Editing a minibinder against a YgjP-like metallopeptidase domain

The target was a YgjP-like metallopeptidase domain-containing protein from Actinomycetes, and the sequence used may represent one domain of it. Its binding site was rich in arginine and centred on a strand and a neighbouring helix.

Target sequence: MTDPWEQMPVDVRRSARRRRTVSARVEAGRLIVLIPDSFTDRQETEWVATMRHRLSARHRRGPGSGDEALQARAHALSTRYLGGRAVPTSVRWVDNQHSRWGSATPSRGSIRLSRTLVGMPDYVVDYVLLHELAHLIEADHGPAFWALLSQVPFVERARGYLDGYTAGRAAAHDQPVPPTGNDLPR

The starting design, an 89-residue minibinder: SITARDLKNILLDFLYETLGDAADDLNIEAKLYRKDGEPWVNILVEYEDSKGKPKRIQFDVNLAEARTLDDYKALMKDVADETASIVQQ

Backbone model:
Amino acid sequence: MTDPWEQMPVDVRRSARRRRTVSARVEAGRLIVLIPDSFTDRQETEWVATMRHRLSARHRRGPGSGDEALQARAHALSTRYLGGRAVPTSVRWVDNQHSRWGSATPSRGSIRLSRTLVGMPDYVVDYVLLHELAHLIEADHGPAFWALLSQVPFVERARGYLDGYTAGRAAAHDQPVPPTGNDLPR
Amino acid sequence: SITARDLKNILLDFLYETLGDAADDLNIEAKLYRKDGEPWVNILVEYEDSKGKPKRIQFDVNLAEARTLDDYKALMKDVADETASIVQQ
Repeated sequence: MTDPWEQMPVDVRRSARRRRTVSARVEAGRLIVLIPDSFTDRQETEWVATMRHRLSARHRRGPGSGDEALQARAHALSTRYLGGRAVPTSVRWVDNQHSRWGSATPSRGSIRLSRTLVGMPDYVVDYVLLHELAHLIEADHGPAFWALLSQVPFVERARGYLDGYTAGRAAAHDQPVPPTGNDLPR
Repeated sequence: SITARDLKNILLDFLYETLGDAADDLNIEAKLYRKDGEPWVNILVEYEDSKGKPKRIQFDVNLAEARTLDDYKALMKDVADETASIVQQ
């Protein structure tokens, strides 16, 4: 099978205004690579290969780094704990969640998790996913909602972790800002 | 040392100056790396075109000659200007 990225036509553009920046994008089925005018033919060849790889690697991982894995994880949790009843149409990592760990839009079947959760223990991420998955079935946090999560053994532990994280951030915001020696590294 | 987060924040500041609230719709990732013993930053910009289709722009910026905050700002301003030109077409 021929890799479509290996066959994609390349349009290399050199600019005298560029000194330090290489850029690339896909436009109209062409790989456009912009490089400094001063680059050698060898550097051009290497950067074209690099940009083809970067853009193809992103494509093979799917839209948004980590979103494909997150969606697979959500489906697995729904199967394991919710009898497969929650079937999200999309699950994404987002940076625009300000004061909550995730959100769901049941009418669209979409779920979003705050990227702040990256690096937290797996059971915490799993809990937030299950919480949002349960909202695709039950909108309110009443007894029916919590019954959906009754077989999940780490709910209270995950909630405690998140409460502790929130309390730790609130305490840090109340503390005086320490003096700074440098604003940027050298 | 300059961090990827520092560079992302500098870039976003310029993008808000150029694009205004439209910069809310951009997703930016930045990763520091080394190539041939020199420091670089890889920047991925994700946005949606006028038809709602996801689009990406990759940047790789050589940081070897950057010494001061102003040097980093100049490099990120160049990235922001190119981004704005592409996003607005």

The binder's third strand paired with the target through backbone hydrogen bonds from Q58, D60 and N62 to target A24, V22 and R20, respectively. Side chains from the binder's sheet rested against W47, M51, R54 and L55 of the target helix.

All structures and binding changes described here were computed predictions, not measurements. Each candidate was made from the best design so far, called the reference, and compared with it.

The first candidate, N27I/N42T, was predicted to perform better against the target than the reference. In the binder's first strand, N27 had only grazed target D95, whereas I27 lay against target R61, whose long side chain offers some nonpolar surface. In the second strand, T42 made less contact with target R54 than N42 had, while binder D60 gained packing against that arginine. Because the edits came together, neither could be credited alone. Both were carried forward.

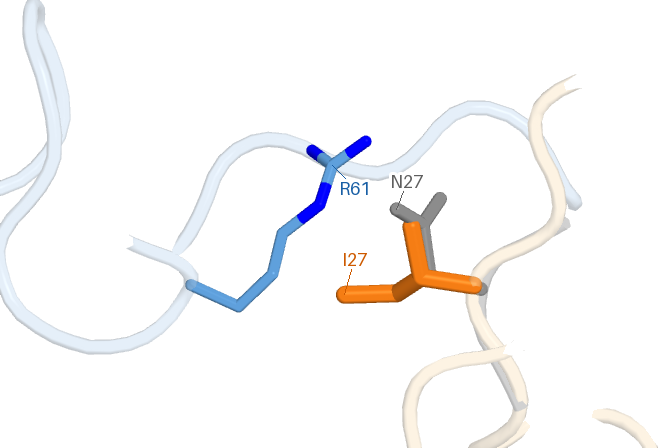
N27I is shown with the old binder laid onto the new pose, the old side chain in gray, the new one in orange and target R61 in blue. In every panel, a dashed line is a polar contact in that particular model; the text counts only contacts that most of the models share.

With Y33A in place, the binder was predicted to underperform the reference. Y33, in the first strand, had lightly touched target W47 and R54, and alanine kept no steady contact. New contacts from binder T42 to target R54 and from binder E46 to target H59 did not compensate. The ring may have helped fill the space between sheet and helix, and Y33 was retained.

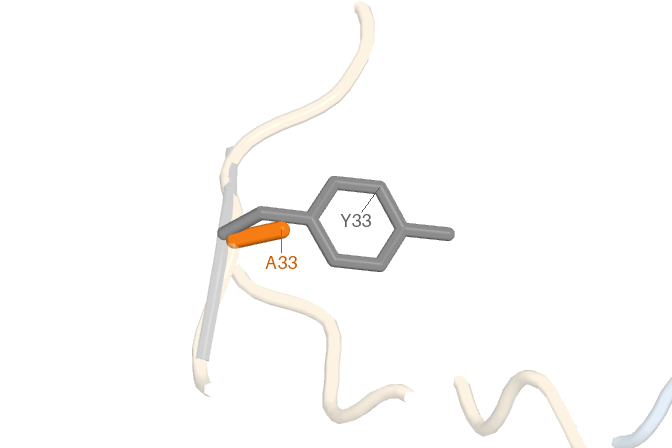
Y33A is shown with the old binder laid onto the new pose and no target residue near enough to draw.

Predicted affinity fell sharply for E82L. In the binder's third helix, E82 had formed a salt bridge with target R18 and a hydrogen bond with target S23. Leucine can make neither, which probably contributed to the loss, although the variant could not be placed on the target with confidence. The edit was discarded.

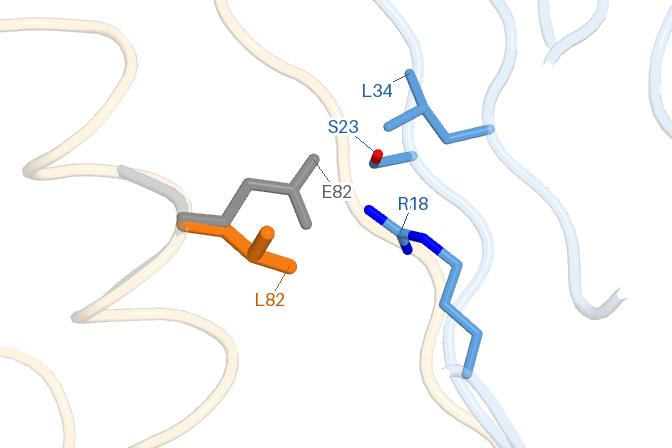
The E82L variant is laid onto the earlier design's pose beside target R18, S23 and L34.

Against the target, the D60S variant performed worse than the reference in the prediction. Binder D60, in the pairing strand, had packed against target W47, M51 and R54 and formed a salt bridge with R54. Serine preserved the backbone bond to target V22 and the W47 contact, but lost the other packing and offered R54 only a hydrogen bond. The position appeared to benefit from aspartate's charge and greater size, so D60 stayed.

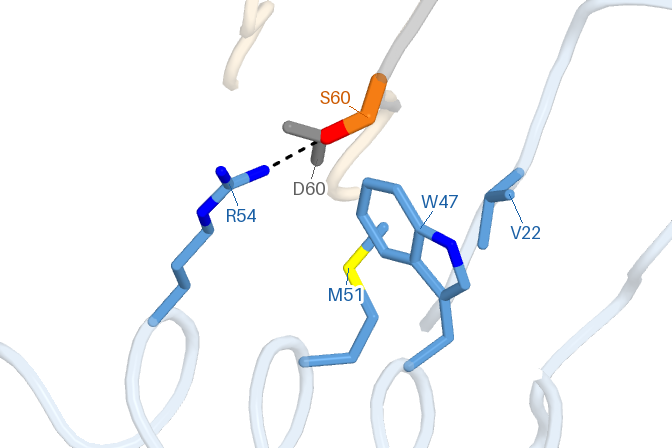
D60S is shown with target V22, W47, M51 and R54, the old binder laid onto the new pose.

With Q58N in place, the binder was expected to outperform the reference. This third-strand edit shortened the side chain by one methylene while keeping its amide. Both residues bonded to the backbone of target A24 and packed against target M51, R54 and L55, and elsewhere binder R56 lost contact with target H59. The shorter amide may have fitted more comfortably, but the contacts did not explain the gain. N58 entered the reference.

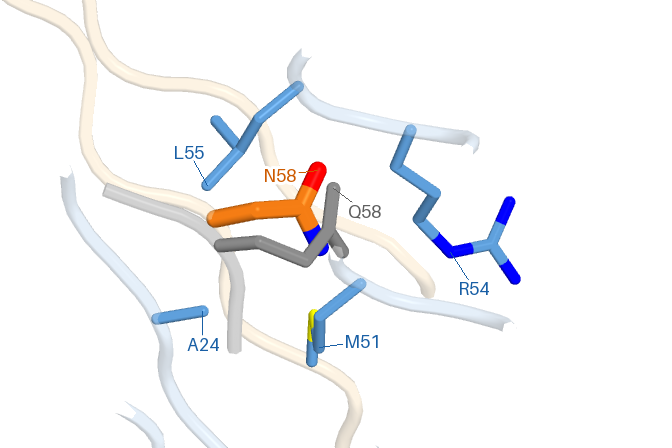
Q58N is shown among target A24, M51, R54 and L55.

Computed affinity rose with K35R. In the first strand, lysine had rested on target W47, and arginine kept that contact while adding a hydrogen bond to target T50. Its flat guanidinium group suits an aromatic neighbour and can donate hydrogen bonds at the same time, a plausible source of the gain. Binder Y33 also gained a hydrogen bond to target R54, and binder R56 returned to target H59. The edit was kept.

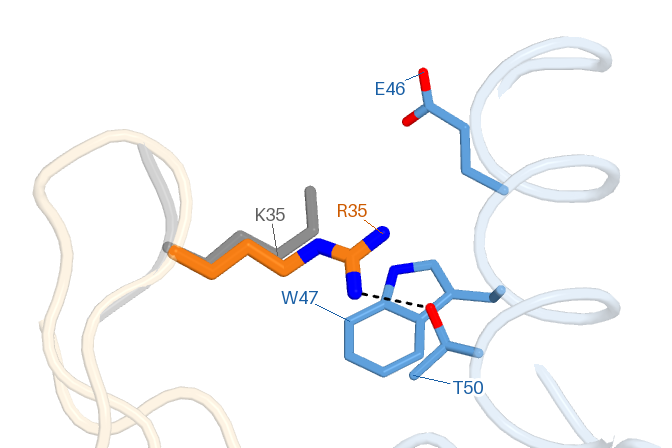
K35R is shown with target E46, W47 and T50, the old binder laid onto the new pose.

The D13L variant was predicted to perform better than the reference. Neither residue at this position in the first helix made steady contact with the target, and binder R56 again left target H59, so the contacts offered no explanation. Leucine favors helices more than aspartate does and might have steadied the binder itself. L13 was carried forward.

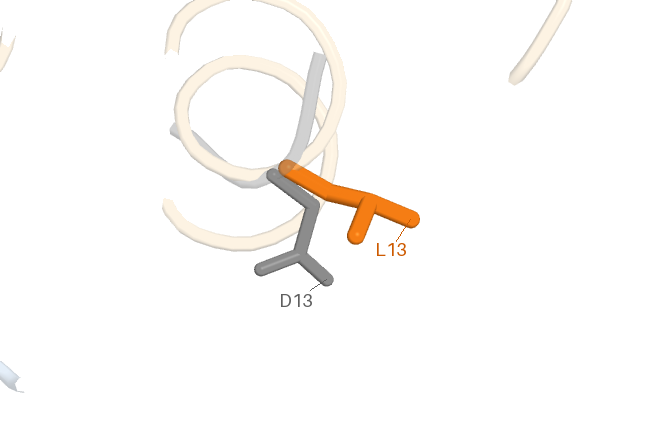
D13L is shown with the old binder laid onto the new pose and no target residue within drawing range.

With R35A in place, the modelled binder fell behind the reference. Alanine lost both the packing against target W47 and the hydrogen bond to target T50, and binder D60 no longer packed against target R54. This suggested that position 35 needed a long side chain to reach the target helix. R35 was retained.

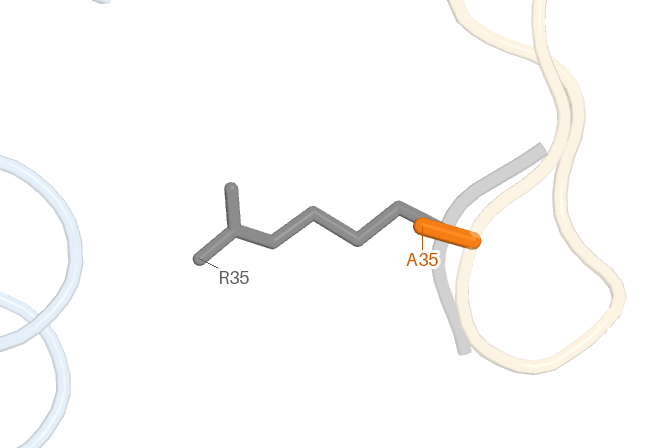
R35A is shown with the old binder laid onto the new pose, without any target residue close enough to include.

Predicted affinity was about level for I57V. In the third strand, isoleucine had brushed target A24 and R25, whereas valine settled against R25. Binder D25 gained a salt bridge to target R112, but binder N58 lost its packing against target L55. Either branched nonpolar residue seemed adequate, and the reference kept I57.

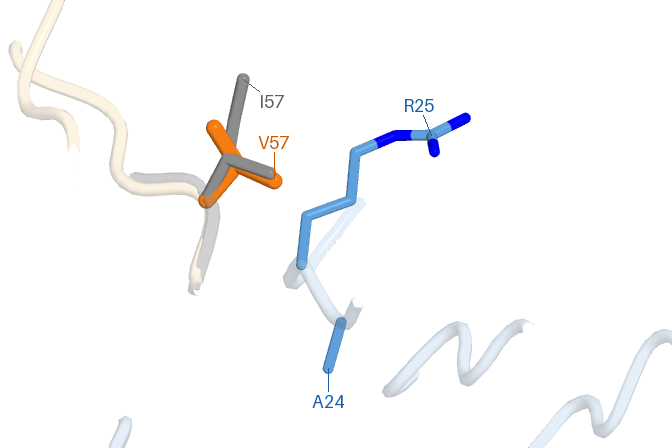
I57V is shown beside target A24 and R25.

Against the target, the E48Q variant was predicted to perform on par with the reference. Binder E48, in the second strand, had formed salt bridges with target R108 and R112, while neutral glutamine simply lay against R108. Those charge pairs apparently added little, perhaps because water competed for them. The edit was not adopted.

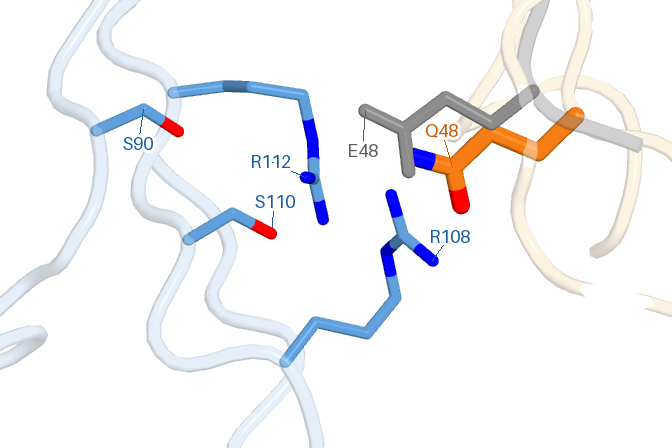
E48Q is shown with target S90, R108, S110 and R112.

With D21Y in place, the binder roughly matched the reference in predicted binding. In the second helix, aspartate had made glancing contact with target S99 and R100, and tyrosine only skimmed R100. The larger ring seemed to find no surface to settle on, and D21 stayed.

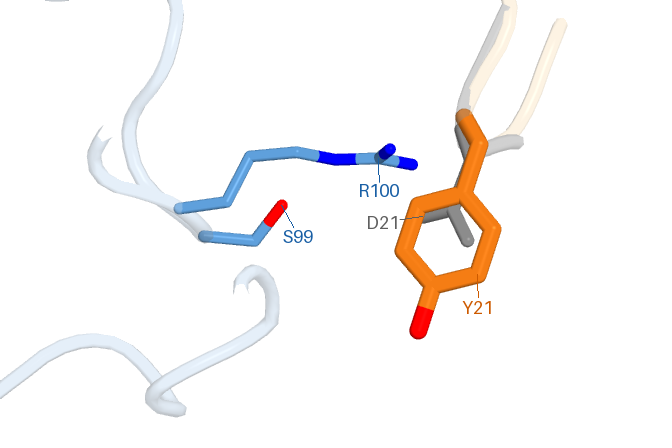
D21Y is shown near target S99 and R100.

Computed affinity dropped steeply with V61E. Binder V61 had only lightly touched target R20 and T21, but it sat between D60 and N62, both paired with the target backbone. The variant yielded no reliable bound structure, so its contacts were unknown. A charge in place of a nonpolar, strand-favoring residue may have disturbed the pairing strand or its packing within the binder. V61 was retained.

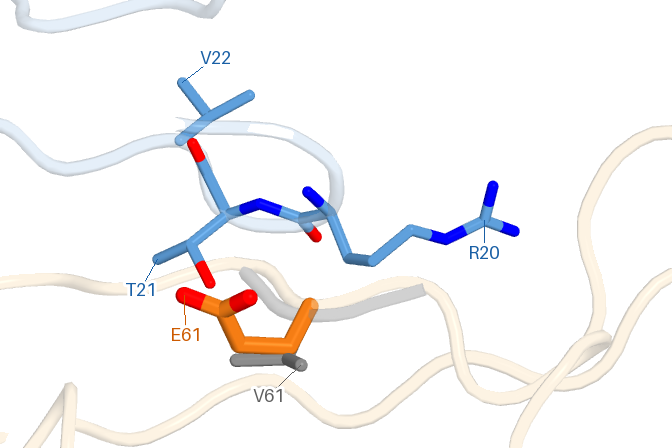
The V61E variant is laid onto the earlier design's pose beside target R20, T21 and V22.

The E82G variant was predicted to perform worse than the reference. Glycine gave up the bonds to target R18 and S23, and binder L75 came away from target R20. A new salt bridge from binder E46 to target R60 did not make up the difference. The loss was milder than with leucine, suggesting that removing the polar contacts was costly and that nonpolar bulk added a further penalty. E82 stayed.

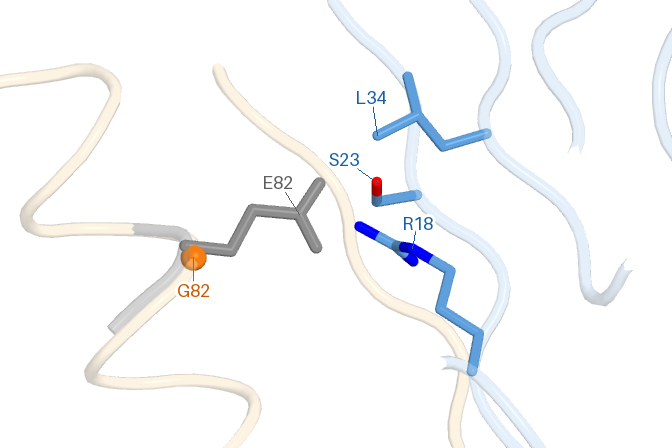
E82G is shown with target R18, S23 and L34.

With I27S in place, the binder was expected to do about as well as the reference. By this stage binder I27 lay against target R92, and serine instead met target V94. A large nonpolar side chain therefore seemed unnecessary here, although this did not establish which half of N27I/N42T had helped. The reference kept I27.

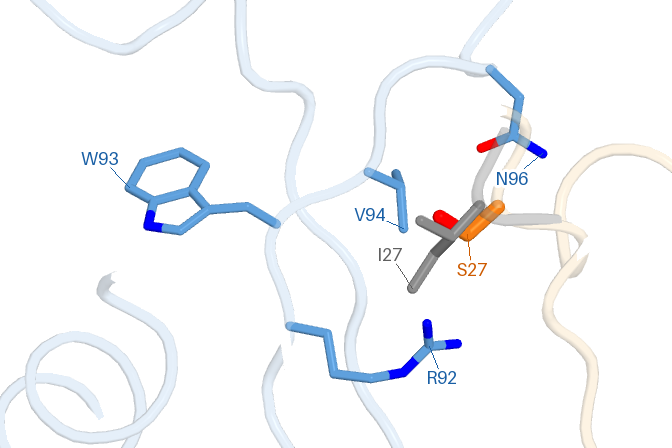
I27S is shown with target R92, W93, V94 and N96.

Predicted affinity stayed essentially flat with A64E. This binder loop position made no lasting target contact as either alanine or glutamate. An added negative charge apparently brought no benefit without a steady partner, even near an arginine-rich surface. The edit was set aside.

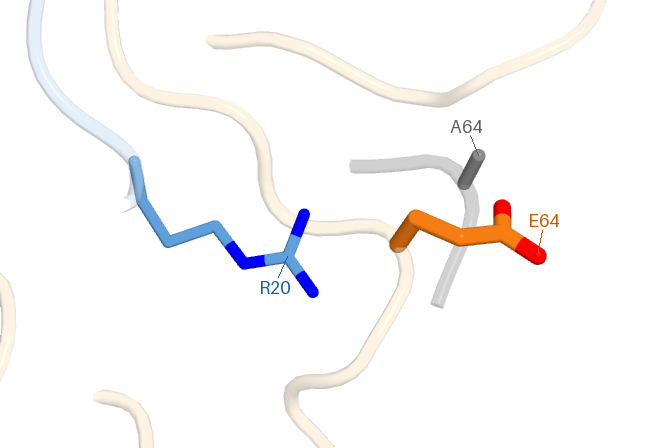
A64E is shown near target R20.

Against the target, the E29R variant was modelled as about equal to the reference. In the first strand, E29 had formed a salt bridge with target R61. Arginine sat near the like charges of target R61 and R115 but paired with target D95, while binder D25 gained a hydrogen bond to target T105. These changes may have offset one another, and E29 was retained.

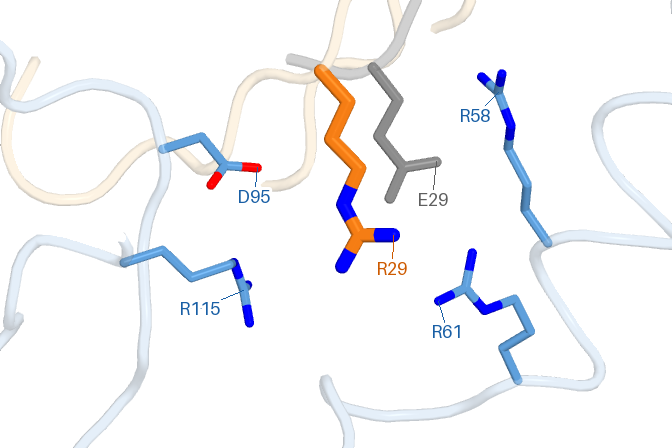
E29R is shown among target R58, R61, D95 and R115.

With R35K/Q88R in place, the binder approximately matched the reference in the prediction. Lysine kept the contact with target W47 but lost the hydrogen bond to target T50, and position 88, in the binder's third helix, had no steady target contact before or after. Given the earlier gain from K35R, either that bond mattered less in this background or Q88R compensated indirectly. The pair could not distinguish these readings, and neither edit was kept.

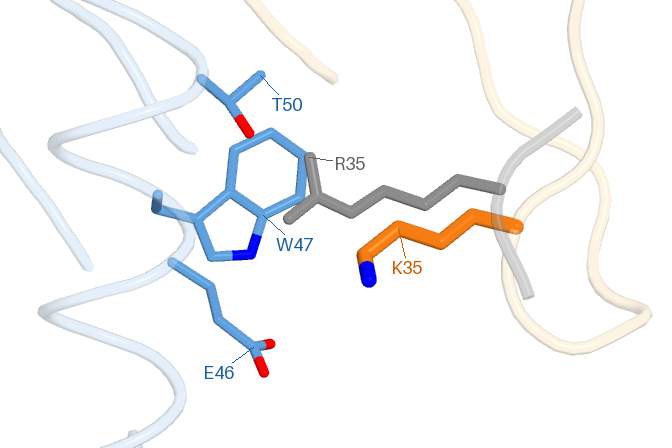
R35K is shown with target E46, W47 and T50.

The best design overall thus carried D13L/N27I/K35R/N42T/Q58N. It was predicted to bind far better than the starting design, and its interface was modelled with confidence.

Final sequence: SITARDLKNILLLFLYETLGDAADDLIIEAKLYRRDGEPWVTILVEYEDSKGKPKRINFDVNLAEARTLDDYKALMKDVADETASIVQQ

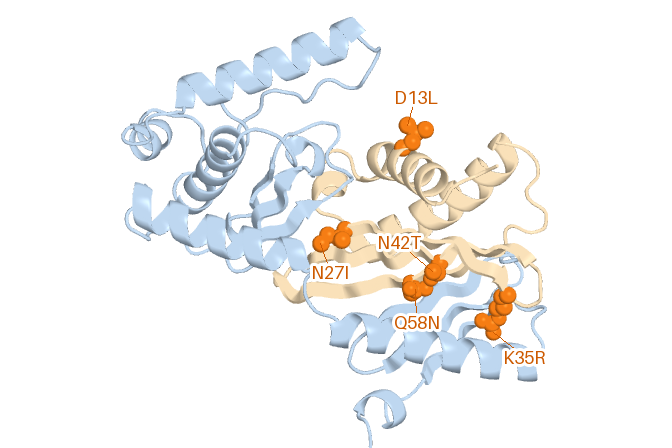
The whole final complex is shown with the target in pale blue, the binder in pale orange and the side chains that differ from the start as orange spheres.

For this target, the predictions favored a binder strand whose positions 58, 60 and 62 paired with the backbone of target A24, V22 and R20. Along that strand, they preferred asparagine to glutamine at 58, aspartate at 60 to meet target R54, and nonpolar valine at 61. Facing the target helix, they favored tyrosine at binder position 33 and a long basic residue at 35 to lie on target W47, with arginine also reaching target T50. Glutamate at binder position 82 supplied the polar partner for target R18 and S23. Leucine at binder position 13 helped without any steady contact, and isoleucine at 27 and threonine at 42 were favored as a pair.

The predictions argued against trimming binder positions 33, 35 or 60 to small side chains, placing glutamate at 61, or removing the acid at 82, especially in exchange for leucine. Binder positions 21, 27, 29, 48, 57 and 64 tolerated the alternatives tried. Despite the target's many arginines, negative charge was clearly favored only at particular places, opposite target R18 and R54.